The target was the medium/long-chain acyl-CoA thioesterase YigI from Methylobacterium.

Target sequence: MTASFDPAEAGWQTVALSEFMDLIGPVWQRHTDESTHYGLLVAEKHRNRNGVAHGGVMATLLDMALGRTSSEAQGGRKQATINLDVQFLAPVQVGEFLVAECRVVRATRSIMFMHGTLRVGERVCAVAQGTWKILGA

Starting antibody Fv sequence: VH: QVQLVQSGAEVKKPGSSVKVSCKASGYTFTEGPISWVRQAPGQGLEWMGRILVENGLANYAQKFQGRVTITADKSTSTAYMELSSLRSEDTAVYYCARREKETKTKPAKDYWGQGTTVTVSS VL: QSVLTQPPSASGTPGQRVTISCSGSSSKNIGGVVNWYQQLPGTAPKLLIYDDNKRARGVPDRFSGSKSGTSASLAISGLQSEDEADYYCAAPDSKFGTLVFGGGIKLTVL

Predicted starting complex, target first:
Amino acid sequence: MTASFDPAEAGWQTVALSEFMDLIGPVWQRHTDESTHYGLLVAEKHRNRNGVAHGGVMATLLDMALGRTSSEAQGGRKQATINLDVQFLAPVQVGEFLVAECRVVRATRSIMFMHGTLRVGERVCAVAQGTWKILGA
Amino acid sequence: QVQLVQSGAEVKKPGSSVKVSCKASGYTFTEGPISWVRQAPGQGLEWMGRILVENGLANYAQKFQGRVTITADKSTSTAYMELSSLRSEDTAVYYCARREKETKTKPAKDYWGQGTTVTVSS
Amino acid sequence: QSVLTQPPSASGTPGQRVTISCSGSSSKNIGGVVNWYQQLPGTAPKLLIYDDNKRARGVPDRFSGSKSGTSASLAISGLQSEDEADYYCAAPDSKFGTLVFGGGIKLTVL
């Protein structure tokens, strides 16, 4: 095993989300000039029966990251998930730091079309697309 | 060459609006945001907002919320910043800026417009 | 209130190493990425450091950035007369999708 990654030392900061996300968490964030990245240090509690990160955990991280990126692009307006499509491309091991990076593909008056990836370093572990409803629009 | 060219200096009366243009060339205009930063005489830099050019979505600093509108015209590769209800303290140089993201072989680099002086006086 | 605090000025002599600081009012500001900009008199700002410690394209390796806790630092080794400039840190604001600059620090090279 290589030395464990410490997100705090790498400039990440925990983010308070919801009781459900805190069960998955801690979730980390790192604000950049263009977007916020989200991270999860995969732990034993995230394992599926095959010993790797559960696909549901990866989908949960994506749903949260895409929704917050959508909200950020809309100045903090609340969003609700309409759909989320995920392709799982590579397994993620315990001890790996899984990073979500998301972008807006298209915006309408009431619907956000989103795309996101999960990576460990340069290894793409999942890709996702979906739509979010802008609440109150 | 990546280049951001801004519109010329403007003199405005209090209460009016100004719209500064920023014409981009040398890259795919829809790739990455355009940011707006101002600097009053003898003062520091002040971030105003940015626009995600591909989808037209903008974020603004709270100080300017409600007075600033940032837009982009893809057909002319031009971003705009409009500031309304001008006051004397809005006298400043206004810059547009863009970051070229790092690649595996090249570090990131920022490109800034030449600046547009806006003077607000009665 | 200002979210990023920098001392108003600093000075050094050629060949010295100087450190320029940037402090956040809470870990939330400095917990995001910190960028550093140089502004020579009469010019637009220039990116020096991004993502806390990465040098931008064309920036000499005598410029370095670091971050610890609620504080970030720009170090300039082998100080040269052309380094006389204003230096700004920038980091995310607490509001979604927004940024803030520090107040700037004027570096004088004696």

All structures and effects on binding described here were computed, and none was measured experimentally.

With H:K104L, the complex was predicted to form about as readily as before (H: and L: mark the antibody's heavy and light chains, target residues have no prefix, and each chain is numbered sequentially). This CDR-H3 lysine had made no consistent contact, and the leucine design could not be placed reliably on the target. The starting design remained the parent sequence, the best so far and the basis for the next change.

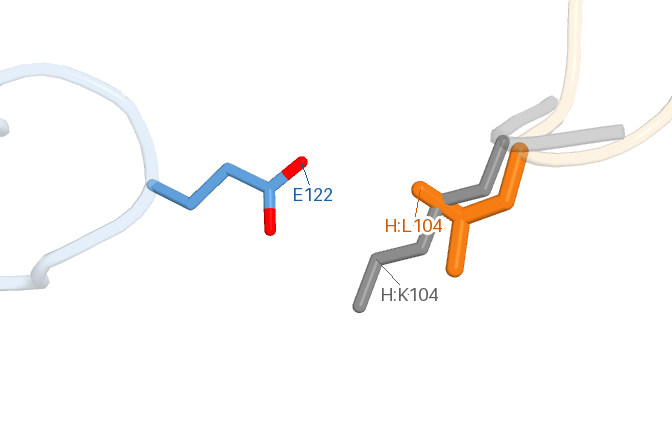
H:K104L is overlaid on the parent's pose near E122, with the old side chain gray, the new one orange and target residues blue. Throughout, dashed lines are the polar contacts of just the one model drawn; the text counts only contacts that most of the models share.

Owing to L:F96Y, the modeled complex strengthened, and this design became the parent sequence. In CDR-L3, phenylalanine had rested against R68 and E72, whereas tyrosine lay against S35, T69, E72 and A73. Its hydroxyl may have suited these partly polar surroundings. The whole pose also shifted, parting H:L57 from A107 and breaking the hydrogen bonds from H:N59 and L:G97 to E72.

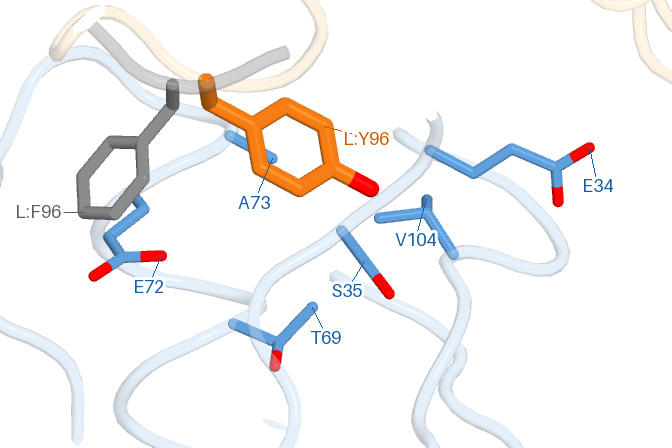
L:F96Y is shown in the new pose among S35, T69, E72 and A73.

For H:R50N with H:L57N, predicted binding was sharply down, and both changes were dropped. In CDR-H2, the arginine had grazed D33 and E34, and the leucine had packed against V104. No dependable pose emerged, but removing a positive charge beside an acidic loop and a nonpolar contact with valine could each have been costly.

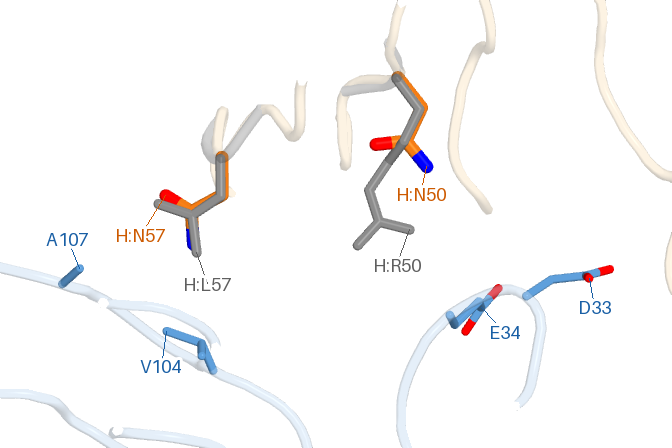
H:R50N and H:L57N are overlaid on the parent's pose with D33, E34, V104 and A107.

When the binder underwent L:Y96K and L:G97V, the complex was expected to form less readily, so the parent sequence stood. Lysine removed the ring that had lain between S35 and A73, while valine added a branched side chain where glycine had skimmed E34. Lost packing or a strained CDR-L3 was plausible, although the design's placement was too uncertain to tell.

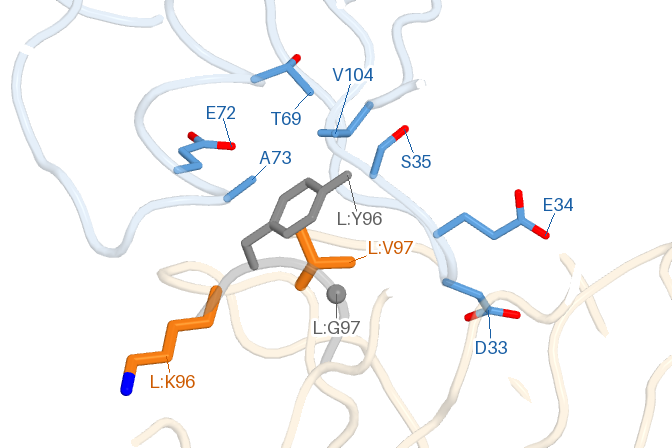
L:Y96K and L:G97V are overlaid on the parent's pose near E34, S35, E72 and A73.

H:L57Y together with L:G97S greatly weakened the computed complex, and neither was kept. The leucine against V104 became a larger, more polar aromatic residue, and the glycine near E34 gained a side chain. Either position may have had little room to spare, but there was no trustworthy pose to confirm crowding.

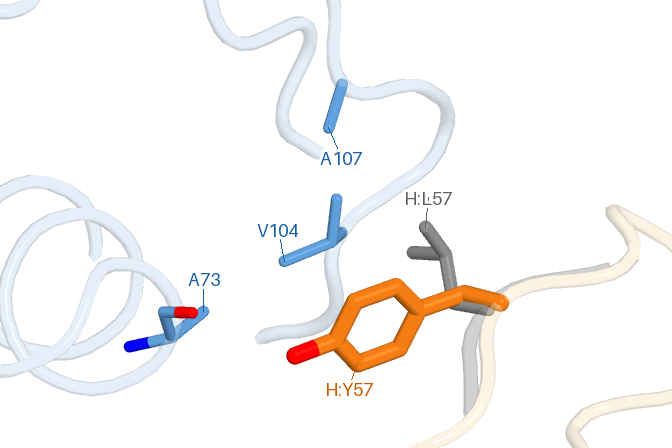
H:L57Y is overlaid on the parent's pose beside A73, V104 and A107.

The prediction for L:P92T with L:Y96Q was that binding went down, and the pair was set aside. In the parent's CDR-L3, proline had leaned on H31 and T32, and tyrosine on S35, T69, E72 and A73. Exchanging both rings for more flexible polar residues probably sacrificed packing, though the new contacts could not be established.

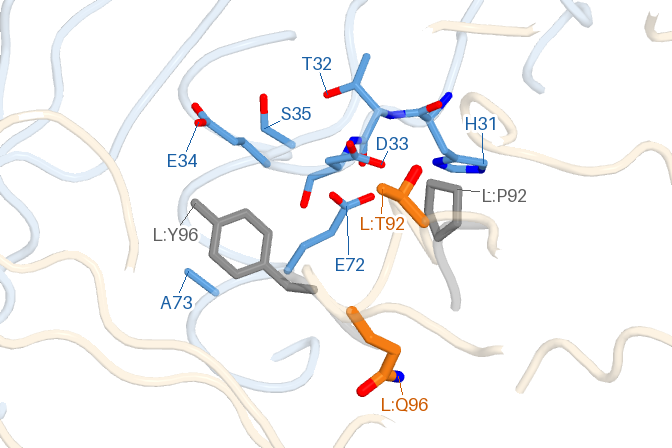
L:P92T and L:Y96Q are overlaid on the parent's pose with H31, T32, S35, E72 and A73.

With H:L52R and L:S94G, the complex was predicted to form more readily, and both entered the parent sequence. Neither original residue had engaged the target consistently. The CDR-H2 arginine now hydrogen-bonded to the backbone of E34, bringing positive charge to the acidic loop, and the CDR-L3 glycine brushed H31. Elsewhere, H:R50 bonded to the D33 backbone and H:L57 met A107, although L:D51 came close to the like charge of D33. The share owed to each change was unresolved.

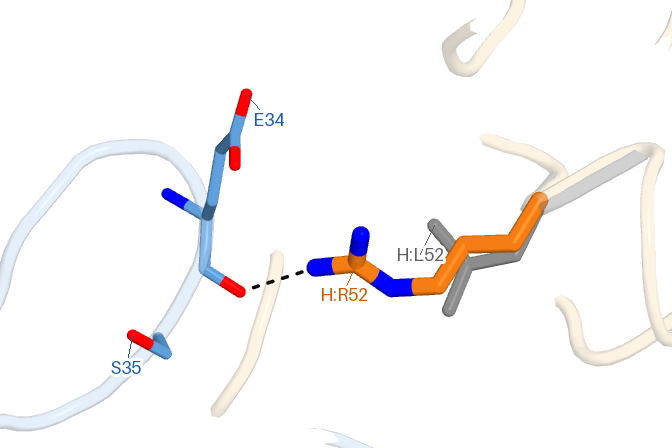
H:L52R is shown in the new pose beside E34 and S35.

Owing to H:R50Y and L:I30Y, the modeled complex weakened, and the parent sequence was retained. The heavy-chain tyrosine bonded to the backbone of E34, where arginine had bonded to that of D33. The CDR-L1 tyrosine only just reached Q13, from a position previously without a regular partner. H:N55 gained packing against V104 and L:D51 no longer lay close to D33, but these gains may not have repaid the lost positive charge.

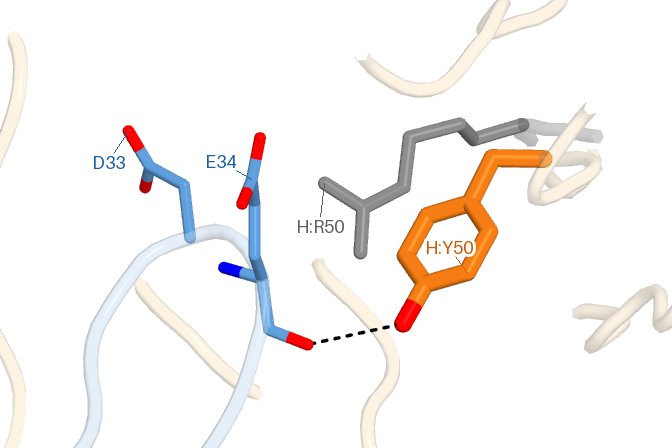
H:R50Y is shown with D33 and E34.

For H:R99K with L:L99Q, predicted binding was essentially flat, and neither was carried forward. Lysine preserved the CDR-H3 salt bridge to D33, suggesting that charge mattered more there than the particular shape of arginine. In CDR-L3, glutamine made only glancing contact with D33, as leucine had.

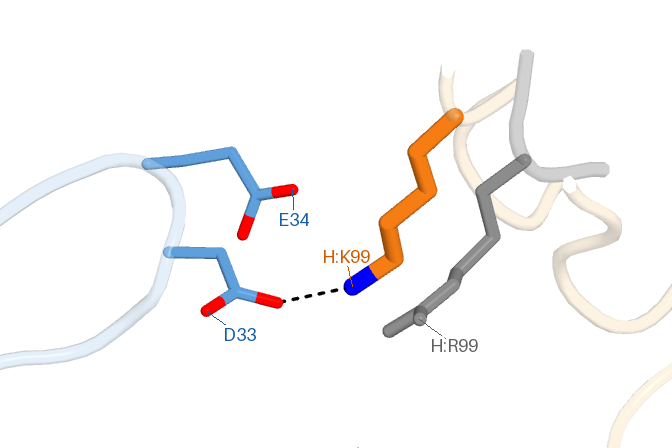
H:R99K is shown beside D33 and E34.

When the binder underwent H:N55F and L:Y96R, the complex was expected to form far more readily, and this design became the parent sequence. The CDR-H2 asparagine had scarcely reached V104, whereas phenylalanine lay along V104, V105 and R106. Position L:96 traded packing against S35, E72 and A73 for packing against G75. Covering the target's strand with an aromatic ring seemed the likelier source of the gain, although the changes were made together.

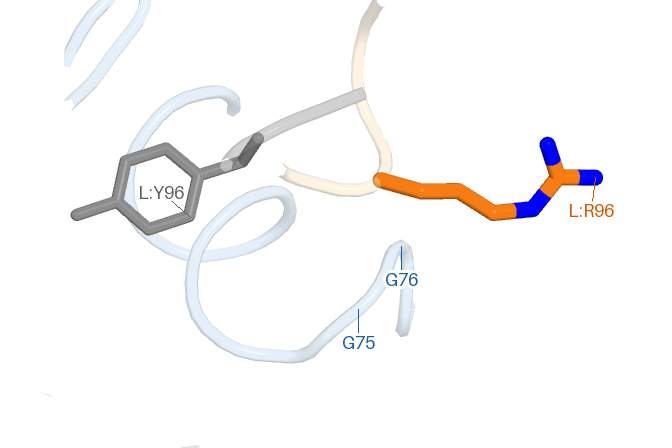
L:Y96R is shown in the new pose near G75 and G76.

After L:R96S, the computed complex held about as well as before, and arginine stayed in the parent sequence. Serine gave up the contact with G75 and merely grazed E72. The arginine side chain thus appeared dispensable, which pointed indirectly to H:F55 as the main contributor to the preceding gain.

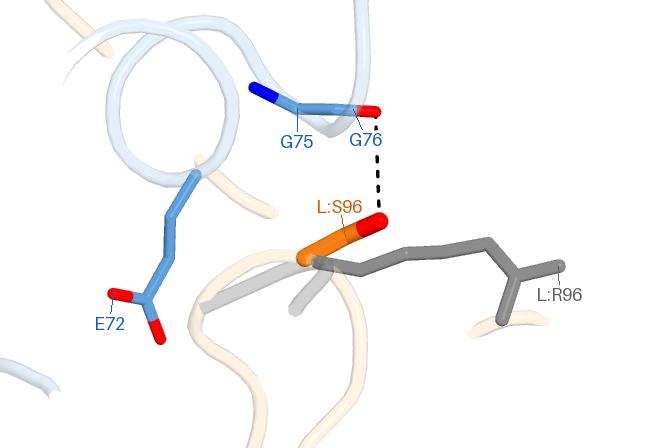
L:R96S is shown with E72, G75 and G76.

The prediction for H:F55N with L:G97E was that binding went down, and both were discarded. Asparagine touched V104 and hydrogen-bonded to its backbone but lacked the ring's reach to V105 and R106. Glutamate pressed a negative charge against E72, which glycine had only brushed. H:N59 also lost its bond to the E72 backbone, while H:L57 gained contact with V104. Reduced strand coverage and charge repulsion could both have contributed.

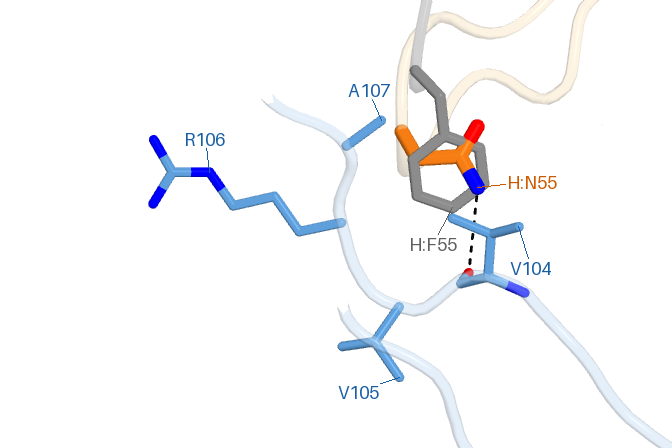
H:F55N is shown along V104, V105, R106 and A107.

With H:R50Y and L:D51I, the complex was predicted to form far less readily, leaving the parent sequence in place. Tyrosine lost arginine's hydrogen bond to the D33 backbone and made only faint contact with E34. In CDR-L2, isoleucine was as marginal a neighbor of R30 as aspartate had been. The repeated setbacks on replacing H:R50 suggested that the acidic loop favored arginine, though a second change had accompanied each replacement.

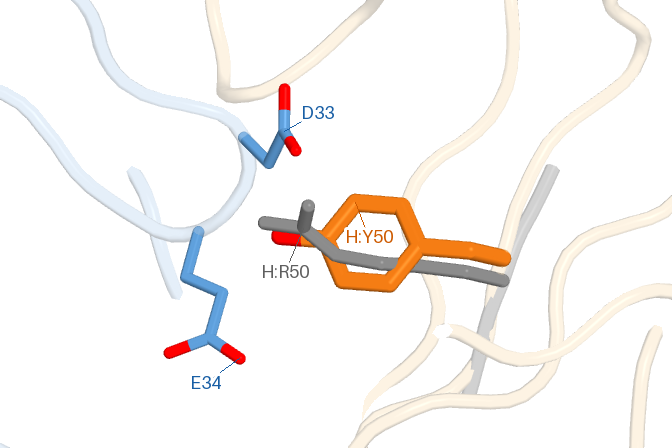
H:R50Y is shown next to the loop residues D33 and E34.

L:N35L left the modeled complex about as stable as before and was not adopted. The CDR-L1 asparagine had hydrogen-bonded to D33, which leucine could only skim. That bond was apparently expendable, perhaps because H:R50 and H:R99 already engaged the same aspartate.

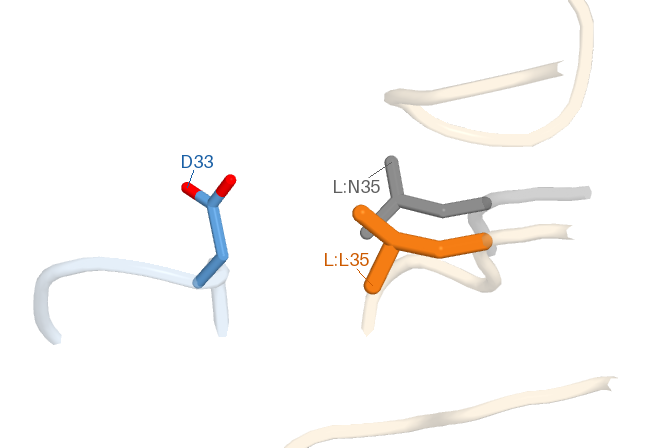
L:N35L is shown beside D33.

For H:A58T with L:L99H, predicted binding was up, and both joined the parent sequence. In CDR-H2, threonine lightly met A73 and G75, where alanine had had no lasting contact. Histidine packed against D33 and hydrogen-bonded to its backbone, a bond unavailable to the leucine side chain that had only grazed it. H:L57 also settled against V104. The histidine offered the more direct explanation, but its effect was not isolated.

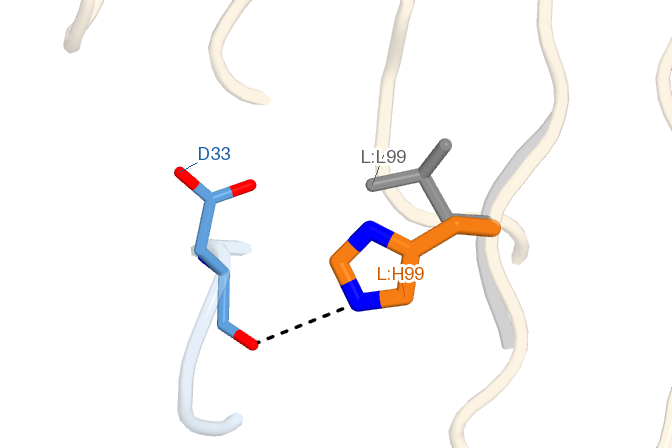
L:L99H is shown beside D33.

When the binder underwent H:N59R, the complex was expected to form far less readily, and the change was rejected. This CDR-H2 asparagine had hydrogen-bonded to the E72 backbone, whereas arginine made only slight contact with E72 and G75. Its neighbors suffered too: H:R50 lost its bond to D33, H:R52 its packing against A73, and H:L57 its packing against V104. The longer side chain probably unseated the loop, despite a charge that might seem suited to a nearby glutamate.

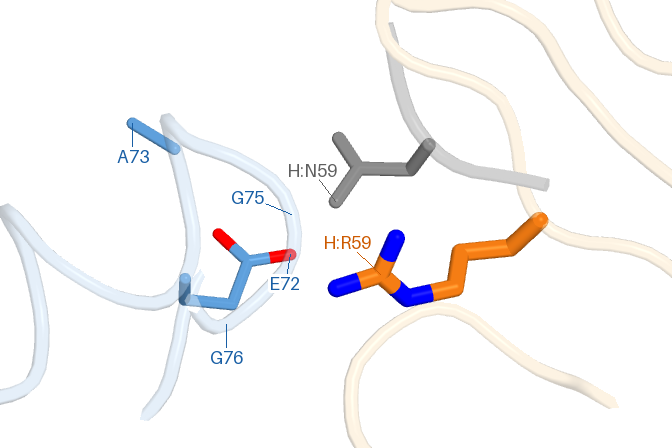
H:N59R is shown among E72, A73, G75 and G76.

The best design overall carried H:L52R, H:N55F, H:A58T, L:S94G, L:F96R and L:L99H. Its predicted binding was far better than that of the start, and its interface was modeled with confidence.

Final sequence: VH: QVQLVQSGAEVKKPGSSVKVSCKASGYTFTEGPISWVRQAPGQGLEWMGRIRVEFGLTNYAQKFQGRVTITADKSTSTAYMELSSLRSEDTAVYYCARREKETKTKPAKDYWGQGTTVTVSS VL: QSVLTQPPSASGTPGQRVTISCSGSSSKNIGGVVNWYQQLPGTAPKLLIYDDNKRARGVPDRFSGSKSGTSASLAISGLQSEDEADYYCAAPDGKRGTHVFGGGIKLTVL

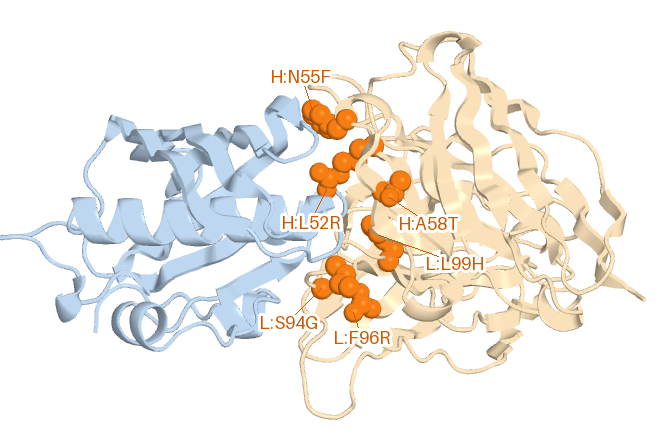
The whole final complex is shown with the target pale blue, the binder pale orange and the side chains that differ from the start as orange spheres.

The predictions favored a binder that surrounded the acidic D33–E34 loop with positive charges and hydrogen-bond donors. H:R99 and H:K101 formed the salt bridges, with lysine apparently serving as well at H:99, while H:R50, H:R52 and L:H99 bonded to the loop's backbone. The V104–A107 strand was best met by nonpolar side chains, an aromatic ring at H:55 and leucine at H:57. The E72 backbone was best served by a compact asparagine at H:59. On the light chain, L:G31 and L:V33 paired backbone to backbone with H31, L:P92 rested on H31 and T32, and L:D52 formed a salt bridge with R30.

There was latitude at L:35 and, once H:F55 was present, at L:96. The clearest change to avoid was arginine at H:59. On the less certain evidence of paired changes, the predictions also disfavored replacing H:R50, putting more polar residues at H:55, H:57 or L:92, and giving L:G97 a side chain, including an acidic one beside E72.